Minibinder variants against a DUF2442 domain-containing protein

The target is a DUF2442 domain-containing protein from Bacillota, and the sequence used may be one domain of it. Its site combines a hydrophobic helical surface, several loops, and a stretch of strand and helix carrying both acidic and basic side chains.

Target sequence: MESNLIPDKVKEYFIKGPRKIKNIIPNDDYTLTIVFDNEEIRLYDMSNSLFGVFEVLKDIDRFKQVFIDESGNIAWDIDKNVDSTIVWNNRIDICRDSAYMDSVQKTPGV

The starting design is a helical minibinder of 82 residues: SELLLQAQIAVFLAWKGFHEFQTQGYMSPELRQRIIDLMAREKAIVAKFSPEDRKKFDEDVDSKQLRRKLKKRGLDIDAILQ

Co-folded model of the target and the binder:
Amino acid sequence: MESNLIPDKVKEYFIKGPRKIKNIIPNDDYTLTIVFDNEEIRLYDMSNSLFGVFEVLKDIDRFKQVFIDESGNIAWDIDKNVDSTIVWNNRIDICRDSAYMDSVQKTPGV
Amino acid sequence: SELLLQAQIAVFLAWKGFHEFQTQGYMSPELRQRIIDLMAREKAIVAKFSPEDRKKFDEDVDSKQLRRKLKKRGLDIDAILQ
């Protein structure tokens, strides 16, 4: 019964095997072009979700300092000179599975 | 396997709950309880895993990182679920 509350795309994603992020390219419009381990290229749009801990990323120079963390997730450090393992609110991250499922396939342009 | 799929989904939904907390800047009692329930479901399913399912789950799902992040934010899943 509860399985009917979970979108089929979530089930299909895990059935096919979760993807790993190979590369992240930040864009000037607060989107991320993400290349996955199966060579899929997807666009993850953050332009309408920069609230809460993400608000500091409205500074485009900070947004562009995105990296793949040691667990394979999307990450930013607010202050590079601060140890995010000690100062817990210095790390912003997004689970890679959420990034895949909330992104759209990037089609070559017209 | 069906057990592996259900555990993967539980952790994914718990990550979505953590990201909701990040966006809102606080953890409502309803969000807190939802994350606890999802992690309890994951724990119960993992207890039934074959060694193969456990290996694949550990390779593909970062449940331990999520538990550490939640603990640093004041939600100690391991203590709550013992």

The binder's first helix lies against target Phe14 and Ile15 and runs past Cys95 to Val53. Its third helix meets target Arg96, and its fourth reaches target Ser71, Asp93 and Trp88. All structures and binding effects here come from computation rather than measurement. Mutations are always in the binder, and each variant is made from the running best, which changes only when a variant outranks it.

In Q65S+K69R, the original Gln65 hydrogen bonds to target Ser71 and Asn73, and Lys69 forms a salt bridge with target Asp93. This variant is predicted to bind about as well as the starting design, which stays in place. Ser65 only grazes target Ser71, while Arg69 keeps the bridge but sits near the like charge of target Arg91. The hydrogen bonds of Gln65 appear dispensable in this pairing.

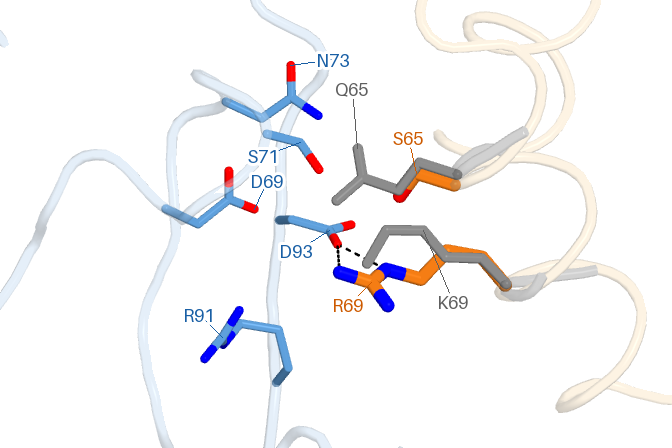
Q65S+K69R near target Ser71, Asn73, Arg91 and Asp93, with old side chains gray, new ones orange and target residues blue. The close-ups each come from a single predicted structure, whose polar contacts are dashed; the text follows the consensus of the predictions, so the two can differ.

R73L replaces an arginine that rests against target Trp88. By the model's reckoning, this variant is a stronger binder, and it becomes the running best. Leu73 lies against the same tryptophan. A compact hydrophobic side chain probably suits the indole ring, and it also removes a positive charge from the neighborhood of target Arg91.

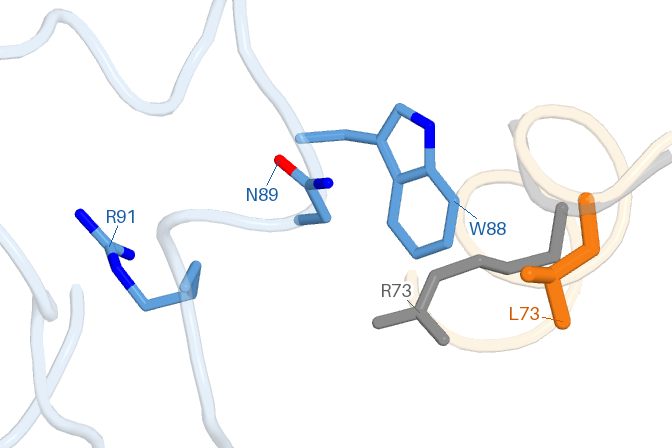
R73L beside target Trp88, Asn89 and Arg91.

L5F+I9M changes the first helix, where Leu5 contacts target Phe14 and Ile15, and Ile9 contacts target Ile6 and Lys11. Where these mutations are made, predicted affinity falls sharply. Phe5 meets target Lys11 and Phe14 but leaves Ile15, and Met9 lies against target Ile6, Val10 and Phe14. The aromatic ring may be too bulky for this patch, though the pair does not separate the two mutations.

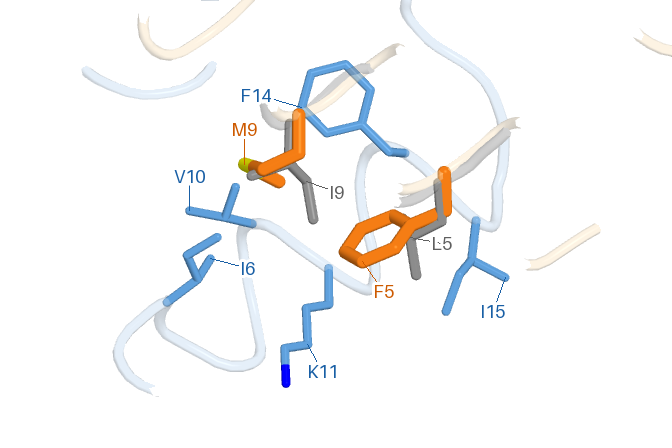
L5F+I9M against target Ile6, Val10, Lys11, Phe14 and Ile15.

H19V replaces a first-helix histidine that only brushes target Ile94 in the running best. If it goes ahead, the running best is expected to remain the better binder by far. Val19 makes no lasting target contact, and binder Gln22 loses its hydrogen bond to the backbone of target Asp93. The histidine's own light contact hardly explains so large a loss, so it may help seat this end of the helix.

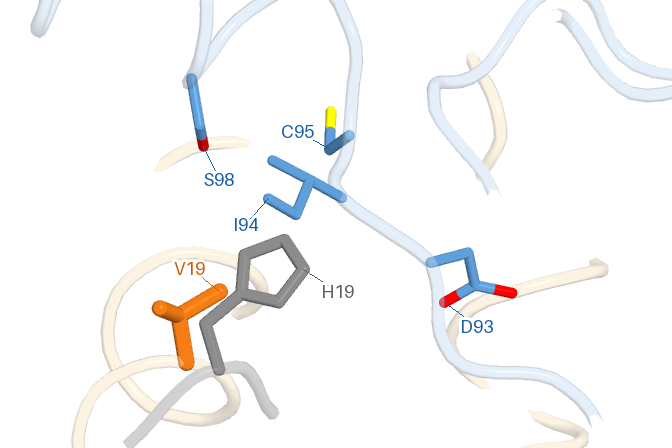
H19V near target Asp93, Ile94, Cys95 and Ser98.

K16N+V61E+R68N+L73N alters Lys16, which pairs with target Asp102, and Leu73, which rests on target Trp88. Val61 only skims target Arg96, and Arg68 has no stable partner. Given these mutations, modelled binding drops. Asn16 trades the salt bridge for a hydrogen bond to target Ser98, Asn73 puts a polar amide on the tryptophan, and Glu61 and Asn68 make little or no contact. Losing either the charge pair or the leucine could account for the decline.

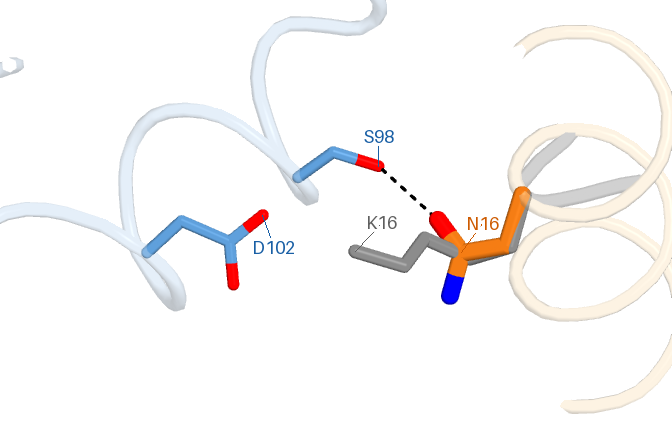
K16N with target Ser98 and Asp102.

L5K puts a positive charge in place of the leucine on target Phe14 and Ile15. The variant is predicted to bind the target more loosely. Lys5 still touches both residues, so lost contacts are not the explanation. Its charge may be unwelcome on a hydrophobic patch next to target Lys11.

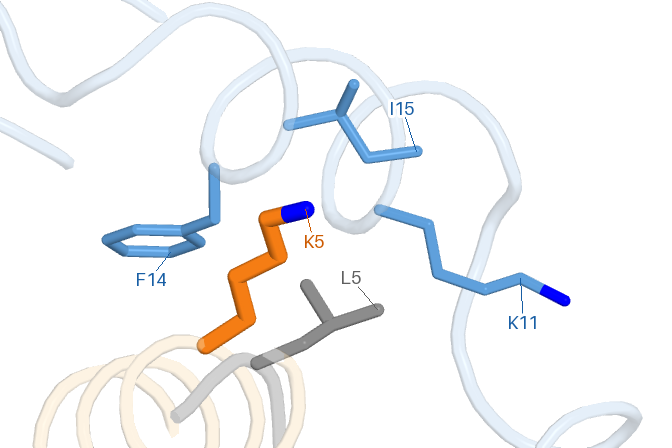
L5K beside target Lys11, Phe14 and Ile15.

L5E+E59K replaces the same leucine along with Glu59, a third-helix residue at the fringe of target Lys20. The model rates this variant about as good a binder as the running best, and it is not kept. Glu5 holds on to target Ile15 but leaves Phe14, and Lys59 has no persistent contact. A negative charge near target Lys11 may be easier to accommodate than a positive one, although no salt bridge appears.

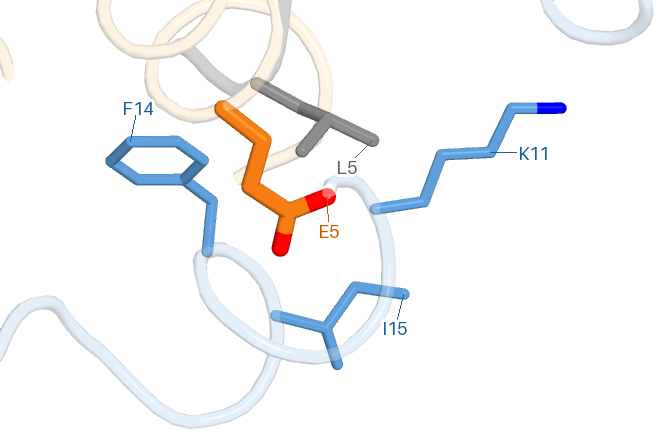
L5E beside target Lys11, Phe14 and Ile15.

E59P changes only the glutamate that grazes target Lys20. With proline there, computed affinity is roughly preserved, and the running best stands. Pro59 does not engage the target. Nearby, binder Asp60 leaves target Pro18, and binder Asp62 gains a salt bridge to target Arg96 while approaching the like charge of Asp97. Position 59 itself seems to contribute little.

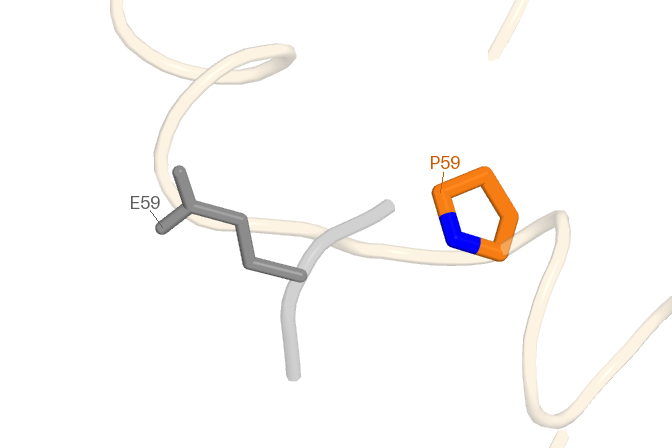
E59P with the old binder laid onto the new pose and no target residue close enough to draw.

D62Q replaces a fourth-helix aspartate that hydrogen bonds to target Ser71. With this mutation, the running best is outperformed in the prediction, so Gln62 is carried forward. It hydrogen bonds to the backbone of target Ser71 and to Asn73, and lies against Cys95. Binder Asp60 gains a salt bridge to target Arg96, while binder Gln65 gives up hydrogen bonds to target Asp69 and Asn73. The longer, neutral amide probably reaches polar partners without bringing its own negative charge toward target Asp97.

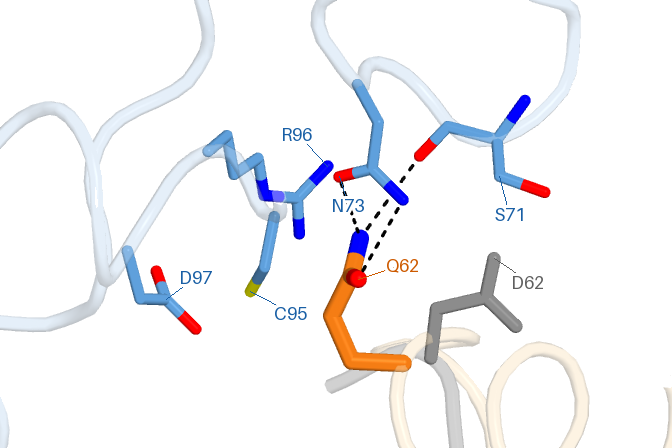
D62Q among target Ser71, Asn73, Cys95, Arg96 and Asp97.

Q62M+L73Y exchanges that hydrogen-bonding glutamine and the leucine on target Trp88. Predicted binding, given this pair, declines. Met62 fits against target Asn73, Cys95 and Arg96 without the hydrogen bonds, and Tyr73 stays on the tryptophan. The missing polar bonds are a plausible cause, but the larger tyrosine may share responsibility.

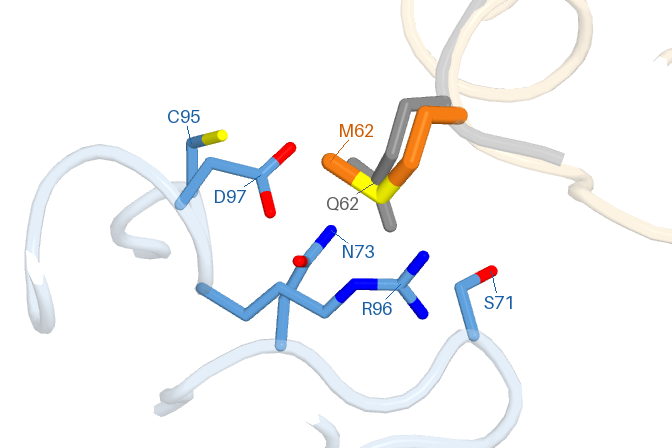
Q62M among target Ser71, Asn73, Cys95 and Arg96.

In Q8I+K16E+Q62F+K69R, the outgoing Gln8 touches target Phe14, Gln62 bonds to target Ser71 and Asn73, and the lysines pair with target Asp102 and Asp93. This variant is computed to bind far more loosely. Ile8 and Arg69 keep their partners, but Glu16 faces the like charge of target Asp102 while bonding to Ser98, and Phe62 retains only target Cys95. Binder Trp15, Gln22 and Thr23 also lose contacts. Charge repulsion and lost hydrogen bonds probably add together.

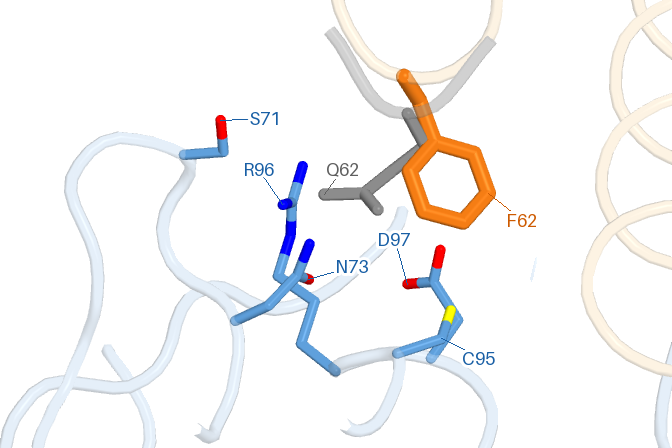
Q62F near target Ser71, Asn73 and Cys95.

L5V shortens the leucine lying on target Phe14 and Ile15. By the model's estimate, the variant is a stronger binder, and it takes over as the running best. Val5 keeps both contacts, binder Ile9 gains target Lys11 and Phe14, and binder Gln62 shifts from target Cys95 to Arg96. The smaller hydrophobic side chain may let the helix settle more closely.

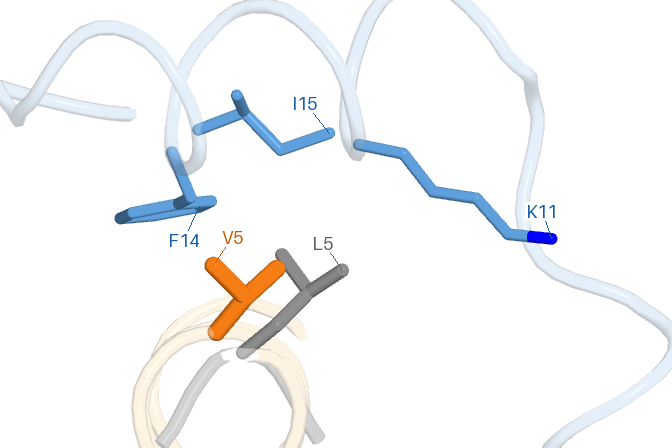
L5V against target Lys11, Phe14 and Ile15.

K16R swaps the lysine paired with target Asp102 for another basic residue. Where this mutation is made, expected affinity holds about steady, and it is not adopted. Arg16 keeps the salt bridge and adds a hydrogen bond to target Ser98, which apparently brings little extra.

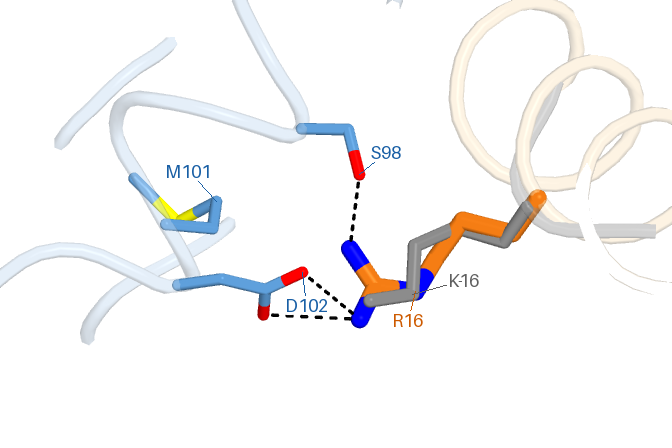
K16R with target Ser98, Met101 and Asp102.

I9Q replaces the isoleucine nestled against target Ile6, Lys11 and Phe14. If it goes ahead, the running best is predicted to stay the better binder. Gln9 contacts only target Val10. A polar amide is likely a poor cover for this largely nonpolar surface.

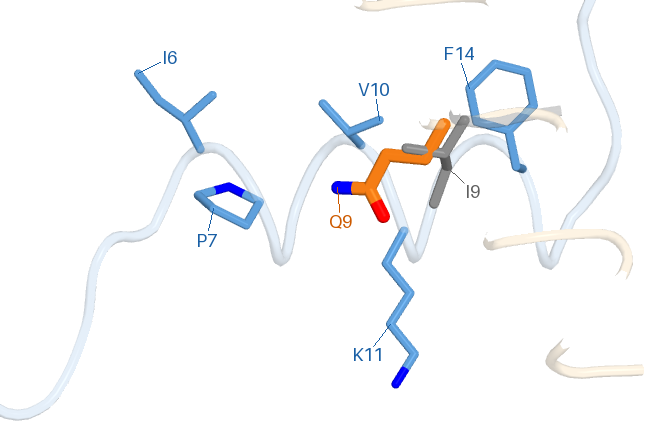
I9Q near target Ile6, Val10, Lys11 and Phe14.

I9M puts methionine in place of that same isoleucine. Modelled binding stays about level, so Ile9 remains. Met9 lies against target Val10, Lys11 and Phe14, suggesting that hydrophobic character matters more here than exact shape. This also points toward Phe5 as the trouble in L5F+I9M, although the surrounding binder has since changed.

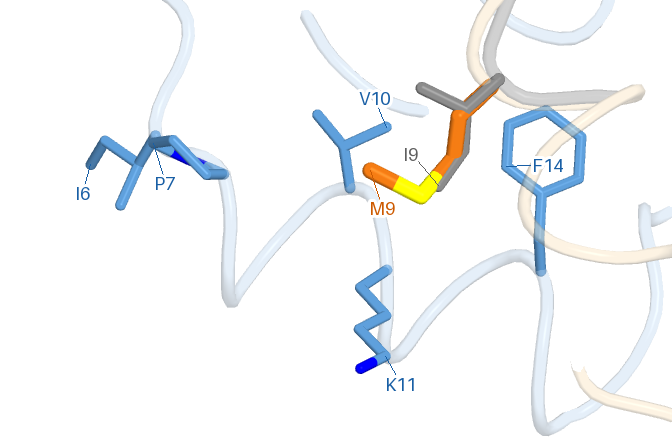
I9M near target Ile6, Val10, Lys11 and Phe14.

Q62R replaces the glutamine that bonds to target Ser71 and Asn73 and leans on Arg96. The variant is predicted to bind much more loosely. Arg62 forms a salt bridge with target Asp97, but it loses the hydrogen bonds and brings positive charge against target Arg96. Those costs seem to far outweigh the new bridge.

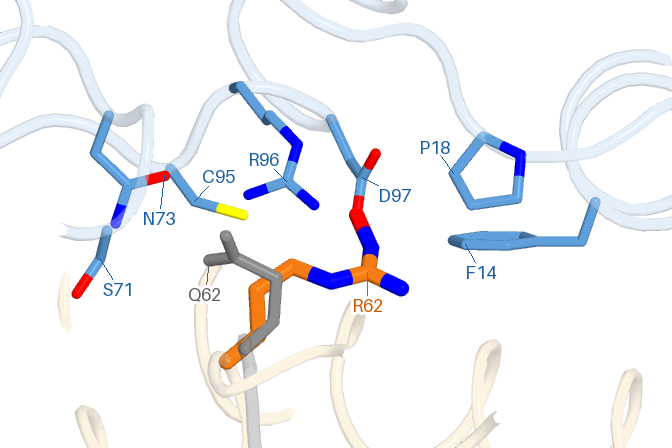
Q62R among target Ser71, Asn73, Arg96 and Asp97.

K16R+K69R changes the lysines bridging to target Asp102 and Asp93. The model ranks this variant as a stronger binder than the running best, and both mutations are kept. Arg16 behaves as it does alone. Arg69 keeps its bridge, lies along target Arg91, and hydrogen bonds to the backbones of target Trp88 and Arg91. Since K16R alone is level, the gain probably comes from Arg69 or from the combination. The earlier variants containing K69R lack these backbone bonds.

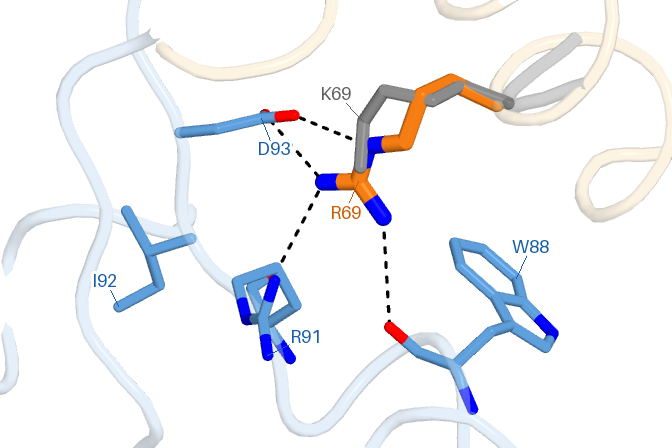
K69R with target Trp88, Arg91, Ile92 and Asp93.

R16I+F18W replaces the arginine bonded to target Ser98 and Asp102, and a first-helix phenylalanine that just reaches target Asp93. With both made, predicted affinity is essentially preserved, and the running best is unchanged. Ile16 only brushes target Ser98, while Trp18 hydrogen bonds to target Asp93. The new bond may offset the lost salt bridge, or that bridge may matter little here.

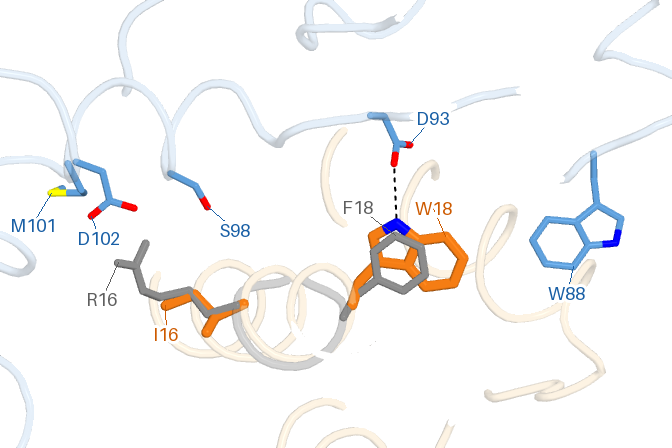
R16I+F18W near target Trp88, Asp93, Ser98 and Asp102.

F12N+G17Y+V61G+K72A removes a phenylalanine surrounded by target Val10, Phe14, Asp97, Ser98 and Met101. Binder Gly17 has no regular contact, Val61 touches target Ser71, and Lys72 touches target Trp88. With these mutations, the running best is outperformed in the model, and all are carried forward. Asn12 stays on target Phe14 and hydrogen bonds to Ser98, Ala72 keeps the tryptophan contact, and Tyr17 and Gly61 make little or no contact. Binder His19 moves from target Ile94 and Cys95 to Phe54, and binder Phe21 gains target Trp88. The first helix may have reseated, but no single mutation can take the credit.

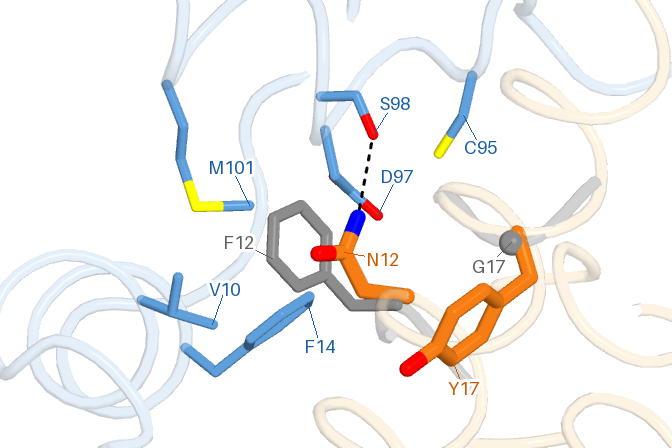
F12N+G17Y with target Val10, Phe14, Asp97, Ser98 and Met101.

This last variant is the best overall, ranking far above the start with a confidently predicted interface. It carries L5V+F12N+K16R+G17Y+V61G+D62Q+K69R+K72A+L73, the last being the leucine introduced by R73L.

Final sequence: SELLVQAQIAVNLAWRYFHEFQTQGYMSPELRQRIIDLMAREKAIVAKFSPEDRKKFDEDGQSKQLRRRLKALGLDIDAILQ

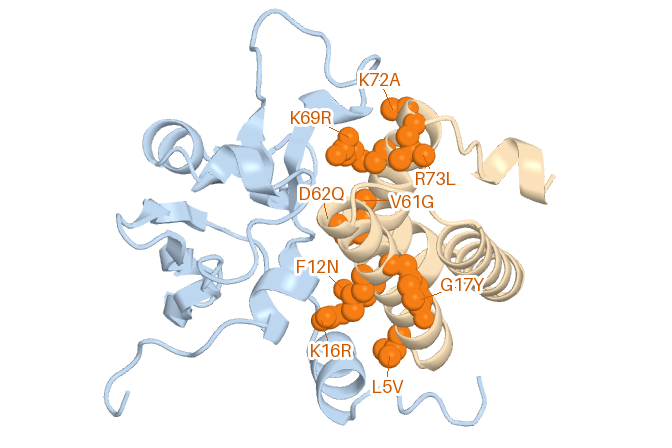
The final complex, with the target pale blue, the binder pale orange and side chains that differ from the start as orange spheres.

For this target, the predictions favor modest hydrophobic side chains on the patch around its Phe14, with valine at binder position 5 and isoleucine or methionine at 9. They favor leucine at 73 against target Trp88, neutral glutamine at 62 bonding to target Ser71 and Asn73, and arginine at 69 when it reaches both target Asp93 and the nearby backbone. Lysine or arginine at 16 suits target Asp102, though isoleucine is tolerated alongside binder Trp18. Histidine is strongly preferred to valine at 19, and binder Gln22 and Thr23 hold target Val53 and Gly52 through backbone hydrogen bonds. Asparagine at 12 is supported only together with its accompanying mutations, while position 59 is permissive.

The predictions disfavor lysine at 5, glutamine at 9 and especially arginine at 62. On the less direct evidence of combined mutations, they also argue against an aromatic ring at 5, an acid at 16, and hydrophobic replacements that give up the hydrogen bonds at 62.